# Side-chain replacements in a minibinder against a metal-dependent transcriptional regulator

The starting design is a 72-residue, three-helix minibinder set against a metal-dependent transcriptional regulator from Nitrososphaerota. All structures and binding outcomes here are computed, not measured.

Target sequence: MPNIFVSRNLSKVESCYLKRIYTSVFEDGRQITSGDLARIFNVRTSSAIDVLKKLERKRYVKKERYGYVTLTRVGYNVAVELLHAHRVFEVFFVKNLGMSFSEACRAADDVDHIFDREVVARLCVYLKKPERCCHDRIIIHKGCGAKGR

Starting design: HESGKEFAEGLSEEEKEELKEFLEFFVRITRLAIKKVKKKIKRGEDPEELERKLEVLKKMYKILMAILKALD

Here is the predicted structure of the unmutated complex.
């Protein structure tokens, strides 16, 4: 029997930071600082720094020159998994629950770090492996285990 | 939940069956996740974050059950 897990040792806040660093740096090709993250999440810079220190201790993020942050190799893989879950849940919430795009995004932030990859893969198969989320971002299906039917 | 009921009214019988099968699985998984989170809380693990997750899971469970009921 596969183990049903609360996902990796990540809080909602930590998960949101990993996803935003990924989308900014690797999808949008932008550099991002702790100050940028504080502005994005509407928190004090000290709060953003505290979250980044937790993620650095977990070896998910690393610092670069001029206060820029990026993902380690492990953090990159975790962010890809989180975005896969997030975007698949967004599609489910919009299509099957009738949520608006903004409602679905907020709901997906609440759940994308809770269920492990196997659970998300079953949702992905049910949705027939959607190629793009409701915000027209690509859904990466690498390693999700879905066979697409 | 009333939004689940309105959504279900627009589905073919085949689409309803596919959704029902997935929702039955997801309800089971959500129930197990709730049980696991409750055990972690009893062990004294990060209670603020785990209580938040528990609240989210309980809300998810209620929504999923409402949609399942609407499919009957």
């Amino acid at each position: 029997m596969p183990n049903i897990f609360v996902s990796r040792n990540l809080s909602k806040v930590e998960s949101c930071y990993l996803k935003r660093i990924y989308t900014s740096v690797f999808e949008d090709g932008r550099q991002i600082t702790s100050g940028d993250l504080a502005r994005i999440f509407n928190v004090r810079t000290s709060s953003a720094i505290d979250v980044l220190k937790k993620l650095e201790r977990k070896r998910y993020v690393k610092k670069e020159r001029y206060g820029y942050v990026t993902l380690t190799r492990v953090g990159y893989n975790v962010a890809v998994e989180l975005l896969h879950a997030h975007r698949v849940f967004e599609v489910f919430f919009v299509k099957n629950l009738g949520m608006s795009f903004s409602e679905a995004c907020r709901a997906a932030d609440d759940v994308d770090h809770i269920f492990d990859r196997e659970v998300v893969a079953r949702l992905c198969v049910y949705l027939k492996k959607p190629e793009r989320c409701c915000h027209d971002r690509i859904i990466i299906h690498k390693g999700c285990g879905a066979k697409g039917r | 939940h009333e939004s689940g009921k309105e959504f279900a009214e627009g589905l073919s019988e085949e689409e309803k069956e596919e959704l029902k099968e997935f929702l039955e699985f997801f309800v089971r998984i959500t129930r197990l996740a709730i049980k696991k989170v409750k055990k972690k809380i009893k062990r004294g693990e990060d209670p603020e974050e785990l209580e938040r997750k528990l609240e989210v899971l309980k809300k998810m469970y209620k929504i999923l059950m409402a949609i399942l009921k609407a499919l009957d």

Binder helix 1 rests against target K95 and N96. Helix 2 lies across a largely hydrophobic surface that includes target F89, F92, F115, V119 and Y126. Helix 3 runs from target L97 to L10–K12 and D110–I114. Each step alters the running best and is compared with it.

## 1. F25M

Binder F25, in helix 2, lies against target R122. With methionine there, computed binding goes down. M25 still meets R122, but binder F22 loses that contact and binder K36 leaves target F5. A flat ring probably covers the arginine better than a flexible chain does.

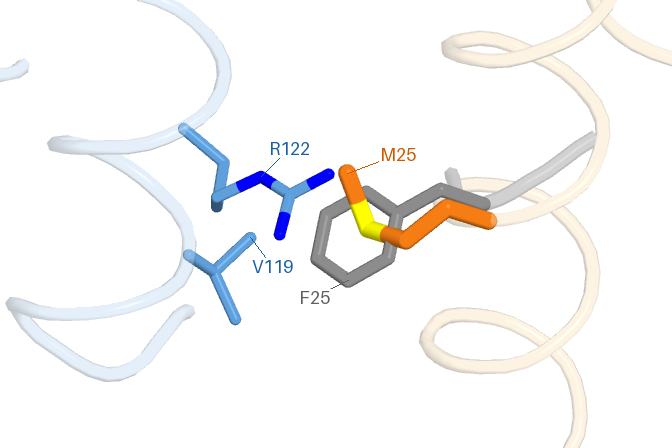
F25M beside target V119 and R122, with the old side chain gray, the new one orange and target residues blue. The close-ups each come from a single predicted structure, whose polar contacts are dashed; the text goes by what most predictions agree on, which may be fewer bonds.

## 2. L19V/L57Y

Binder L19 (helix 2) touches target Y126, while L57 (helix 3) touches target I114 and F115. The pair scores far below the running best, and no reliable bound arrangement emerges. Valine may be too short or tyrosine too bulky, but their effects cannot be separated.

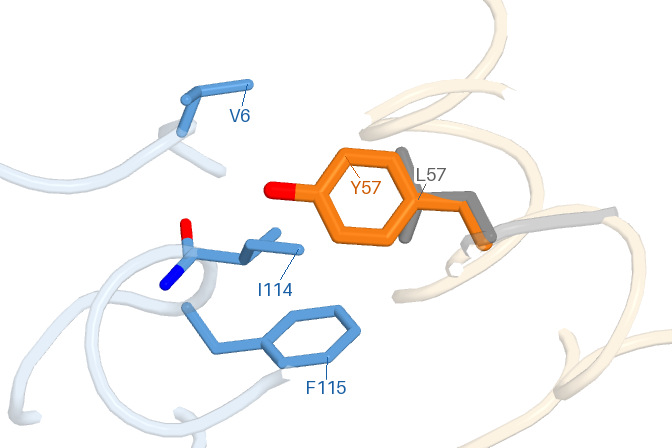
L57Y laid onto the earlier design's pose, near target V6, I114 and F115.

## 3. L19F

Binder L19, next to target Y126, now becomes phenylalanine. This variant is a better predicted binder and becomes the running best. F19 keeps Y126 and adds target N96, although binder I67 loses target L97. The larger ring likely bridges neighbors that leucine cannot span.

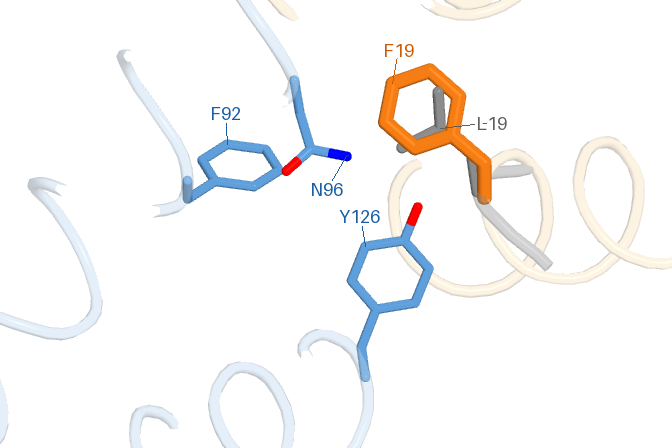
L19F with target F92, N96 and Y126.

## 4. L32A/R52S

Binder L32 (helix 2) has no lasting target contact. R52 (helix 3) lies against target K12, forms a salt bridge with D110 and hydrogen-bonds to H113. Computed binding falls. A32 only grazes target M1, and S52 keeps none of arginine's contacts, a plausible cause that this pair does not isolate.

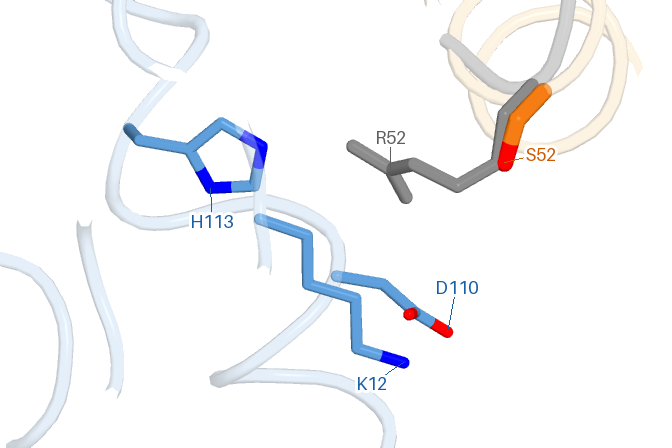
R52S with target K12, D110 and H113.

## 5. F25W

Tryptophan replaces binder F25 against target R122. The design scores above the running best and takes its place. W25 retains R122 and also reaches target V119. Together with the methionine result, this suggests that the site favors a broad aromatic face.

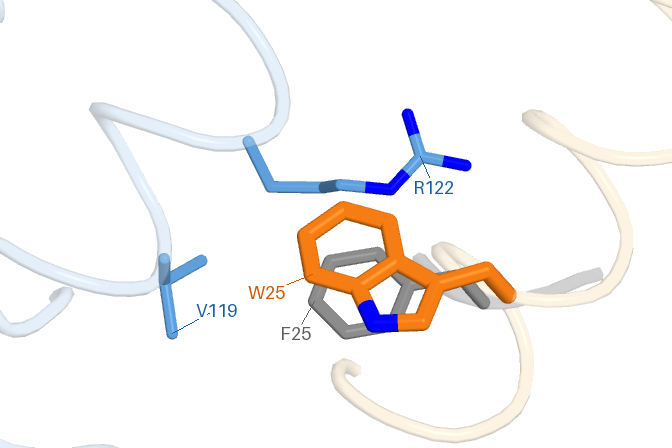
F25W with target V119 and R122.

## 6. R52M

Binder R52, which engages target K12, D110 and H113, is replaced on its own. The result is a poorer predicted binder. M52 holds none of these partners, and new contacts between binder S3 and target L97 do not compensate. Methionine is long, but lacks the charge and hydrogen-bond donors this site appears to need.

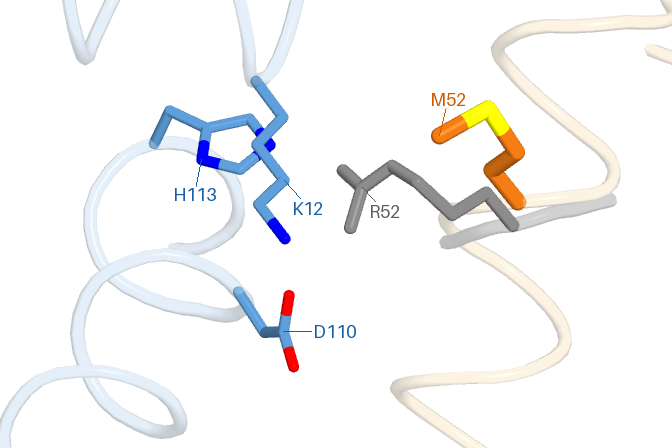
R52M with target K12, D110 and H113.

## 7. F22E/F26W/R52I

In helix 2, binder F22 touches target F92, R122, L123 and Y126, and F26 touches target F89 and F115. R52 holds its polar network around target D110. Computed binding drops sharply. E22 forms a salt bridge with R122 but gives up F92 and L123, W26 adds target V119 and L123, and I52 disengages. The lost aromatic and polar contacts may both contribute.

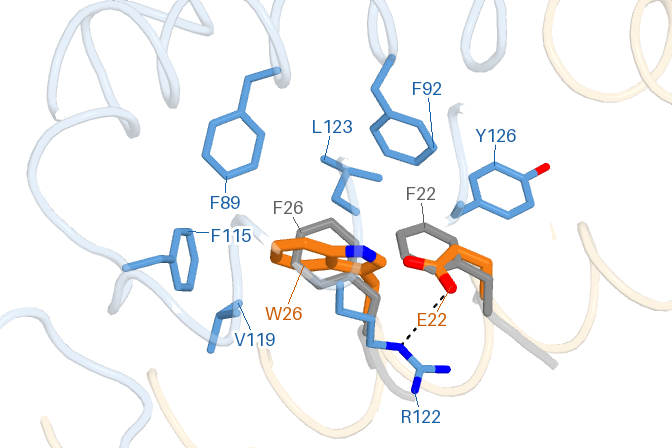
F22E and F26W among target F89, F92, F115, R122, L123 and Y126.

## 8. K53R

Binder K53 (helix 3) hydrogen-bonds to the target L10 backbone and rests on I114. Arginine scores level with the running best and is not kept. It preserves both contacts and adds a bond to the target R8 backbone. Either long, basic side chain seems adequate.

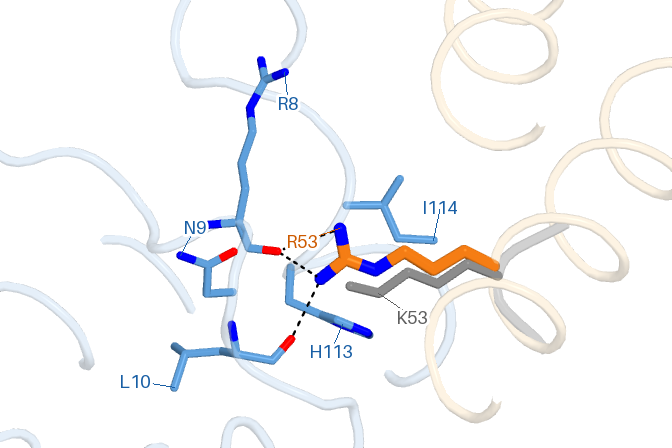
K53R with target R8, L10, H113 and I114.

## 9. V37E

Binder V37 (helix 2) makes no persistent contact with the target. Computed binding is essentially unchanged, and valine stays. E37 just brushes target I114, probably too peripheral a contact to matter.

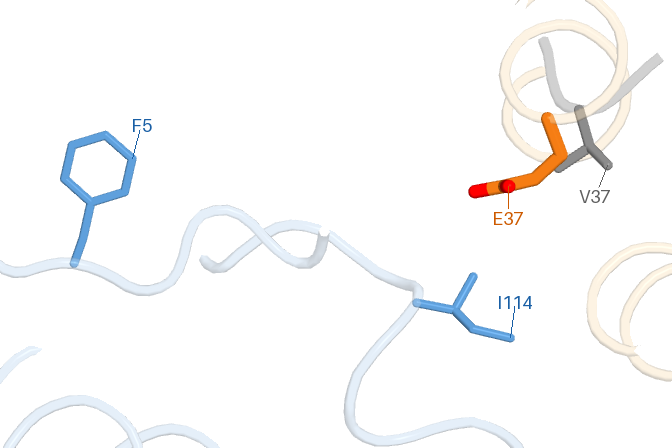
V37E near target F5 and I114.

## 10. I29V

Binder I29 (helix 2) sits against target F115 and V119. Valine makes a comparable predicted binder and is not adopted. It keeps both contacts, so isoleucine's extra carbon appears dispensable.

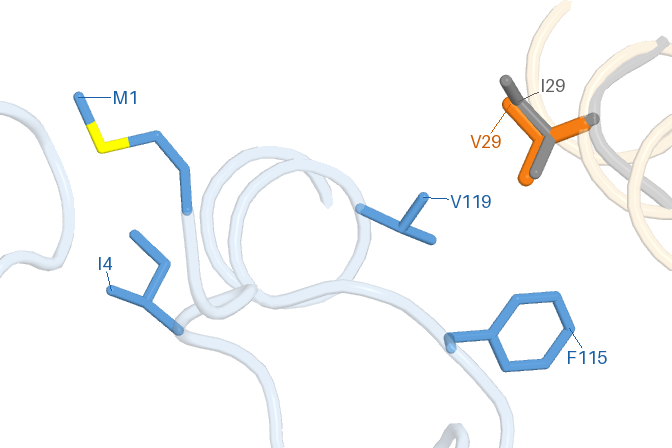
I29V with target I4, F115 and V119.

## 11. L23Y

Binder L23 (helix 2) makes only glancing contact with target F92. The variant scores about the same, so leucine remains. Y23 lies against target F92 and Y126 and hydrogen-bonds to N96 and Y126. However, binder F7 and F19 lose N96, and F26 trades target F115 for L123, so gains and losses may cancel.

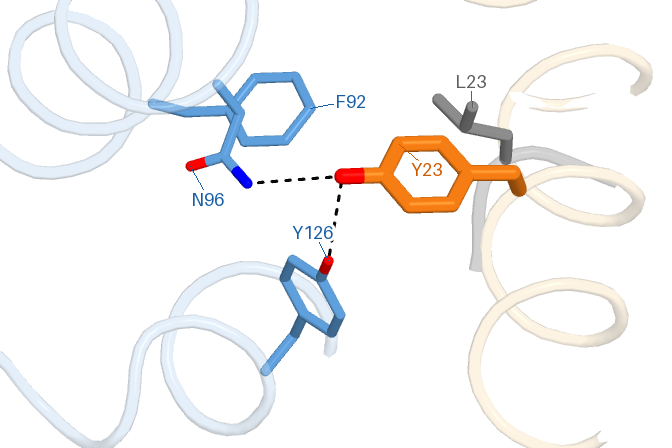
L23Y with target F92, N96 and Y126.

## 12. I29V/E45I

Binder I29 touches target F115 and V119, while loop residue E45 has no regular partner on the target. Computed binding holds steady, and neither replacement is kept. V29 retains its neighbors and picks up target I4, while I45 stays out of the interface.

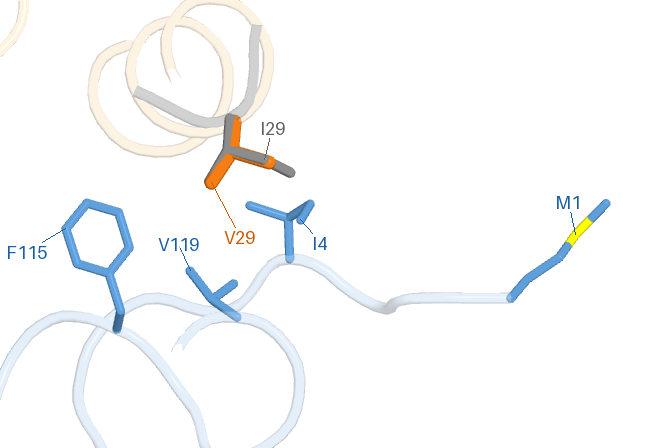
I29V with target M1, I4, F115 and V119.

## 13. A33Y/K53R/A70M

Binder A33 (helix 2) touches target F5, K53 meets target L10 and I114, and A70 (helix 3) has no stable target contact. Computed binding goes up, and all three replacements carry forward. Y33 lies against target I114, F115 and V119 and hydrogen-bonds to D116, including its backbone. R53 keeps lysine's contacts, and M70 gains none. Tyrosine's ring and hydroxyl offer a plausible explanation, since K53R alone was neutral, but no variant isolates A33Y.

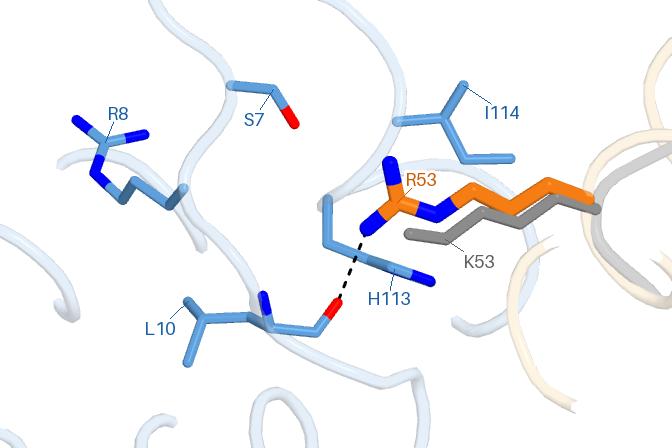
K53R with target R8, L10, H113 and I114.

## 14. V56Y

Binder V56 (helix 3) rests against target D110 and I114. Tyrosine scores below the running best. Y56 hydrogen-bonds to D110 but loses I114, and binder R52 loses both its D110 salt bridge and its H113 hydrogen bond. The bulky ring probably displaces a more valuable interaction than it supplies.

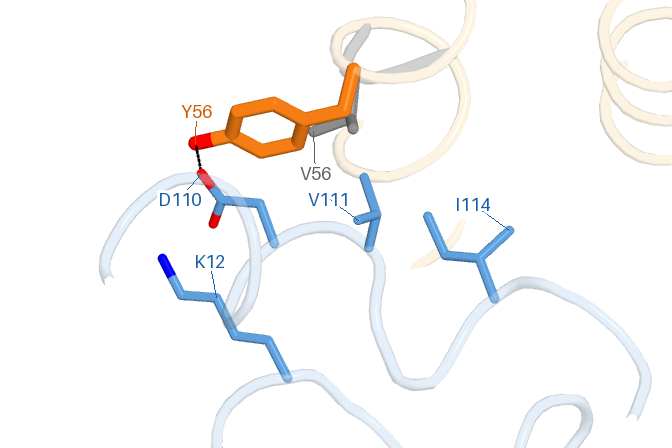
V56Y with target K12, D110, V111 and I114.

## 15. L11M

Binder L11, in a loop, has no sustained target contact. The variant is neither a better nor a poorer predicted binder and is set aside. M11 only skims target N96 and Y126, likely burying little surface.

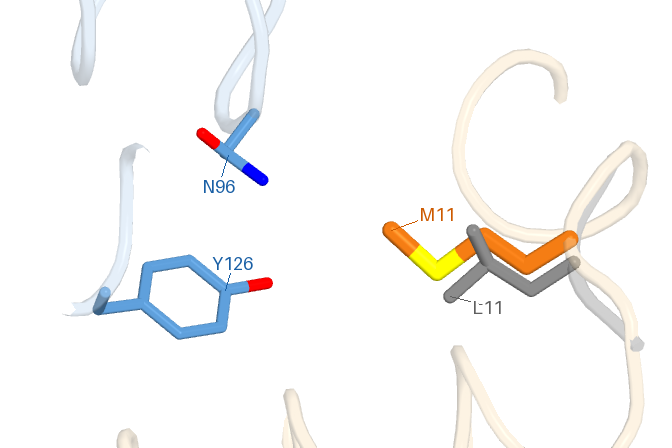
L11M near target N96 and Y126.

## 16. F7Y/E18L

Binder F7 (helix 1) lies against target K95 and N96, and E18 (helix 2) at this stage only grazes target Y126. Computed binding is about the same, leaving the running best in place. Y7 adds a hydrogen bond to N96 with no evident benefit, and L18 remains marginal.

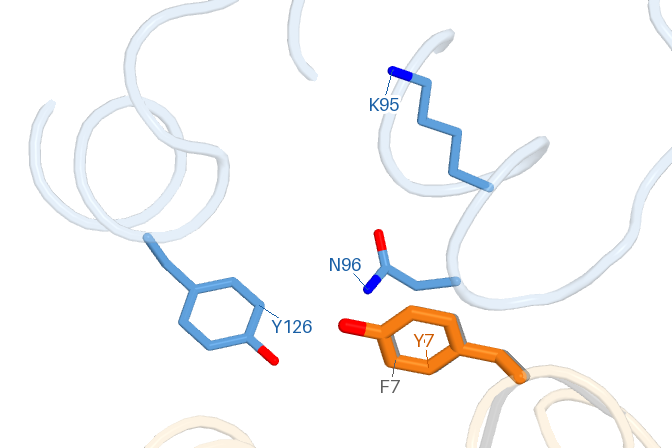
F7Y with target K95, N96 and Y126.

## 17. E18L/F26Y/R52Q

Binder E18 brushes target Y126, F26 touches target F89 and F115, and R52 engages target K12, D110 and H113. This combination is a much poorer predicted binder. L18 and Y26 keep the old contacts, but Q52 disengages, and binder E49 loses its hydrogen bonds to K12 and H113. That fits the other arginine losses, though a hydroxyl among the aromatic rings at position 26 may also be costly.

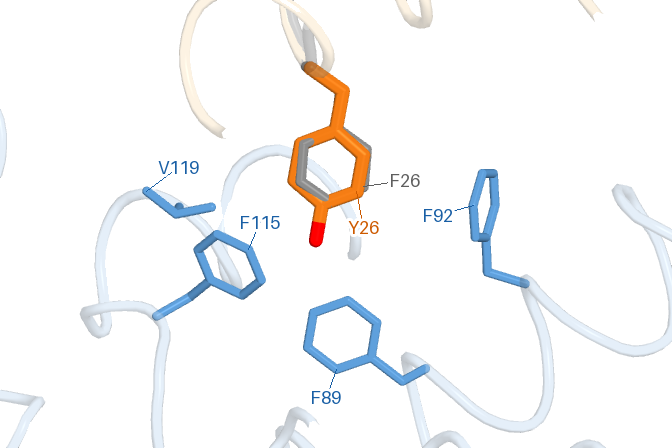
F26Y with target F89, F92, F115 and V119.

## 18. F7V/I29V

Binder F7 meets target K95 and N96, and I29 meets target F115 and V119. The pair scores on a par with the running best and is dropped. V7 keeps only N96, while V29 keeps both partners. Both positions seem to tolerate a smaller side chain.

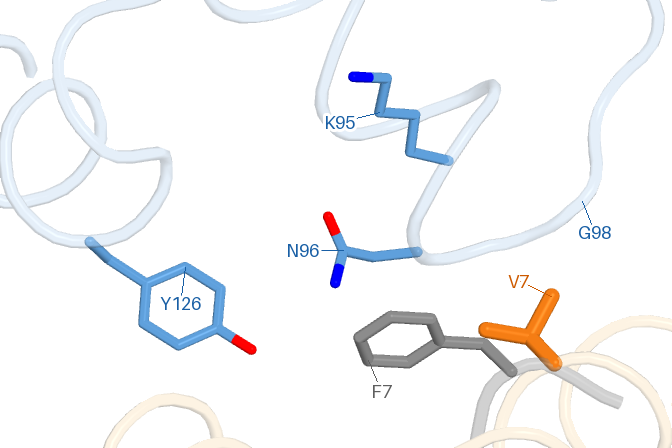
F7V with target K95, N96, G98 and Y126.

## 19. S3P/T30L

Binder S3 (a loop) and T30 (helix 2) lightly touch target L97 and F115, respectively. Computed binding rises, and both replacements are kept. P3 remains marginal, while L30 settles against F115. Elsewhere, binder I29 loses F115, L57 loses target I114 and M60 loses target V111. Leucine may suit the aromatic ring better than polar threonine, and proline may stiffen the loop, but neither is tested alone.

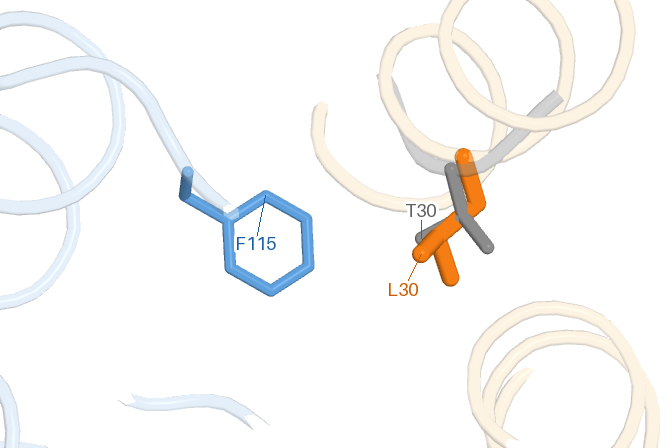
T30L beside target F115.

## What the predictions favor

The best design overall carries S3P/L19F/F25W/T30L/A33Y/K53R/A70M. It scores far above the starting design, and its interface is predicted with confidence.

Final design: HEPGKEFAEGLSEEEKEEFKEFLEWFVRILRLYIKKVKKKIKRGEDPEELERRLEVLKKMYKILMAILKMLD

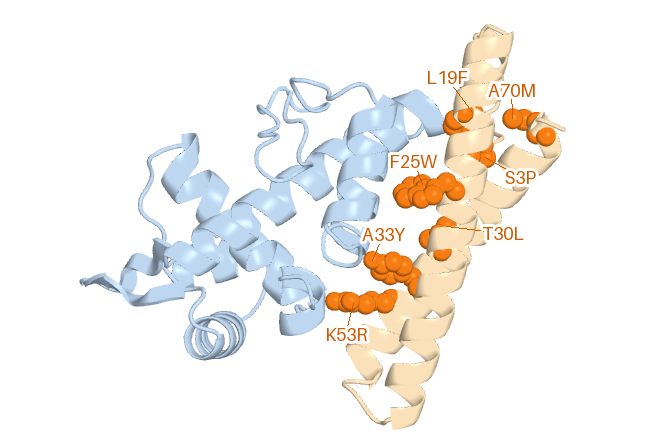
The final complex, with the target pale blue, the binder pale orange and side chains that differ from the start as orange spheres.

The predictions favor broad aromatic coverage from binder helix 2. The clearest evidence is for phenylalanine at 19, against target N96 and Y126, and tryptophan at 25, against target V119 and R122. Binder F22 and F26 cover target F92, L123, F89 and F115, while L30, L57 and M60 add hydrophobic contact around F115 and Y33 pairs ring contacts with hydrogen bonds to target D116. These positions are not tested individually.

On helix 3, the predictions favor arginine at 52 for target D110 and H113, a compact residue such as valine at 56, and lysine or arginine at 53 for the target L10 backbone. Binder positions 7, 11, 29 and 37 appear more tolerant.

The changes to avoid are removing arginine at 52, crowding it from 56, and giving up the ring at 25. Added hydrogen bonds bring no predicted gain when they come at the expense of existing contacts.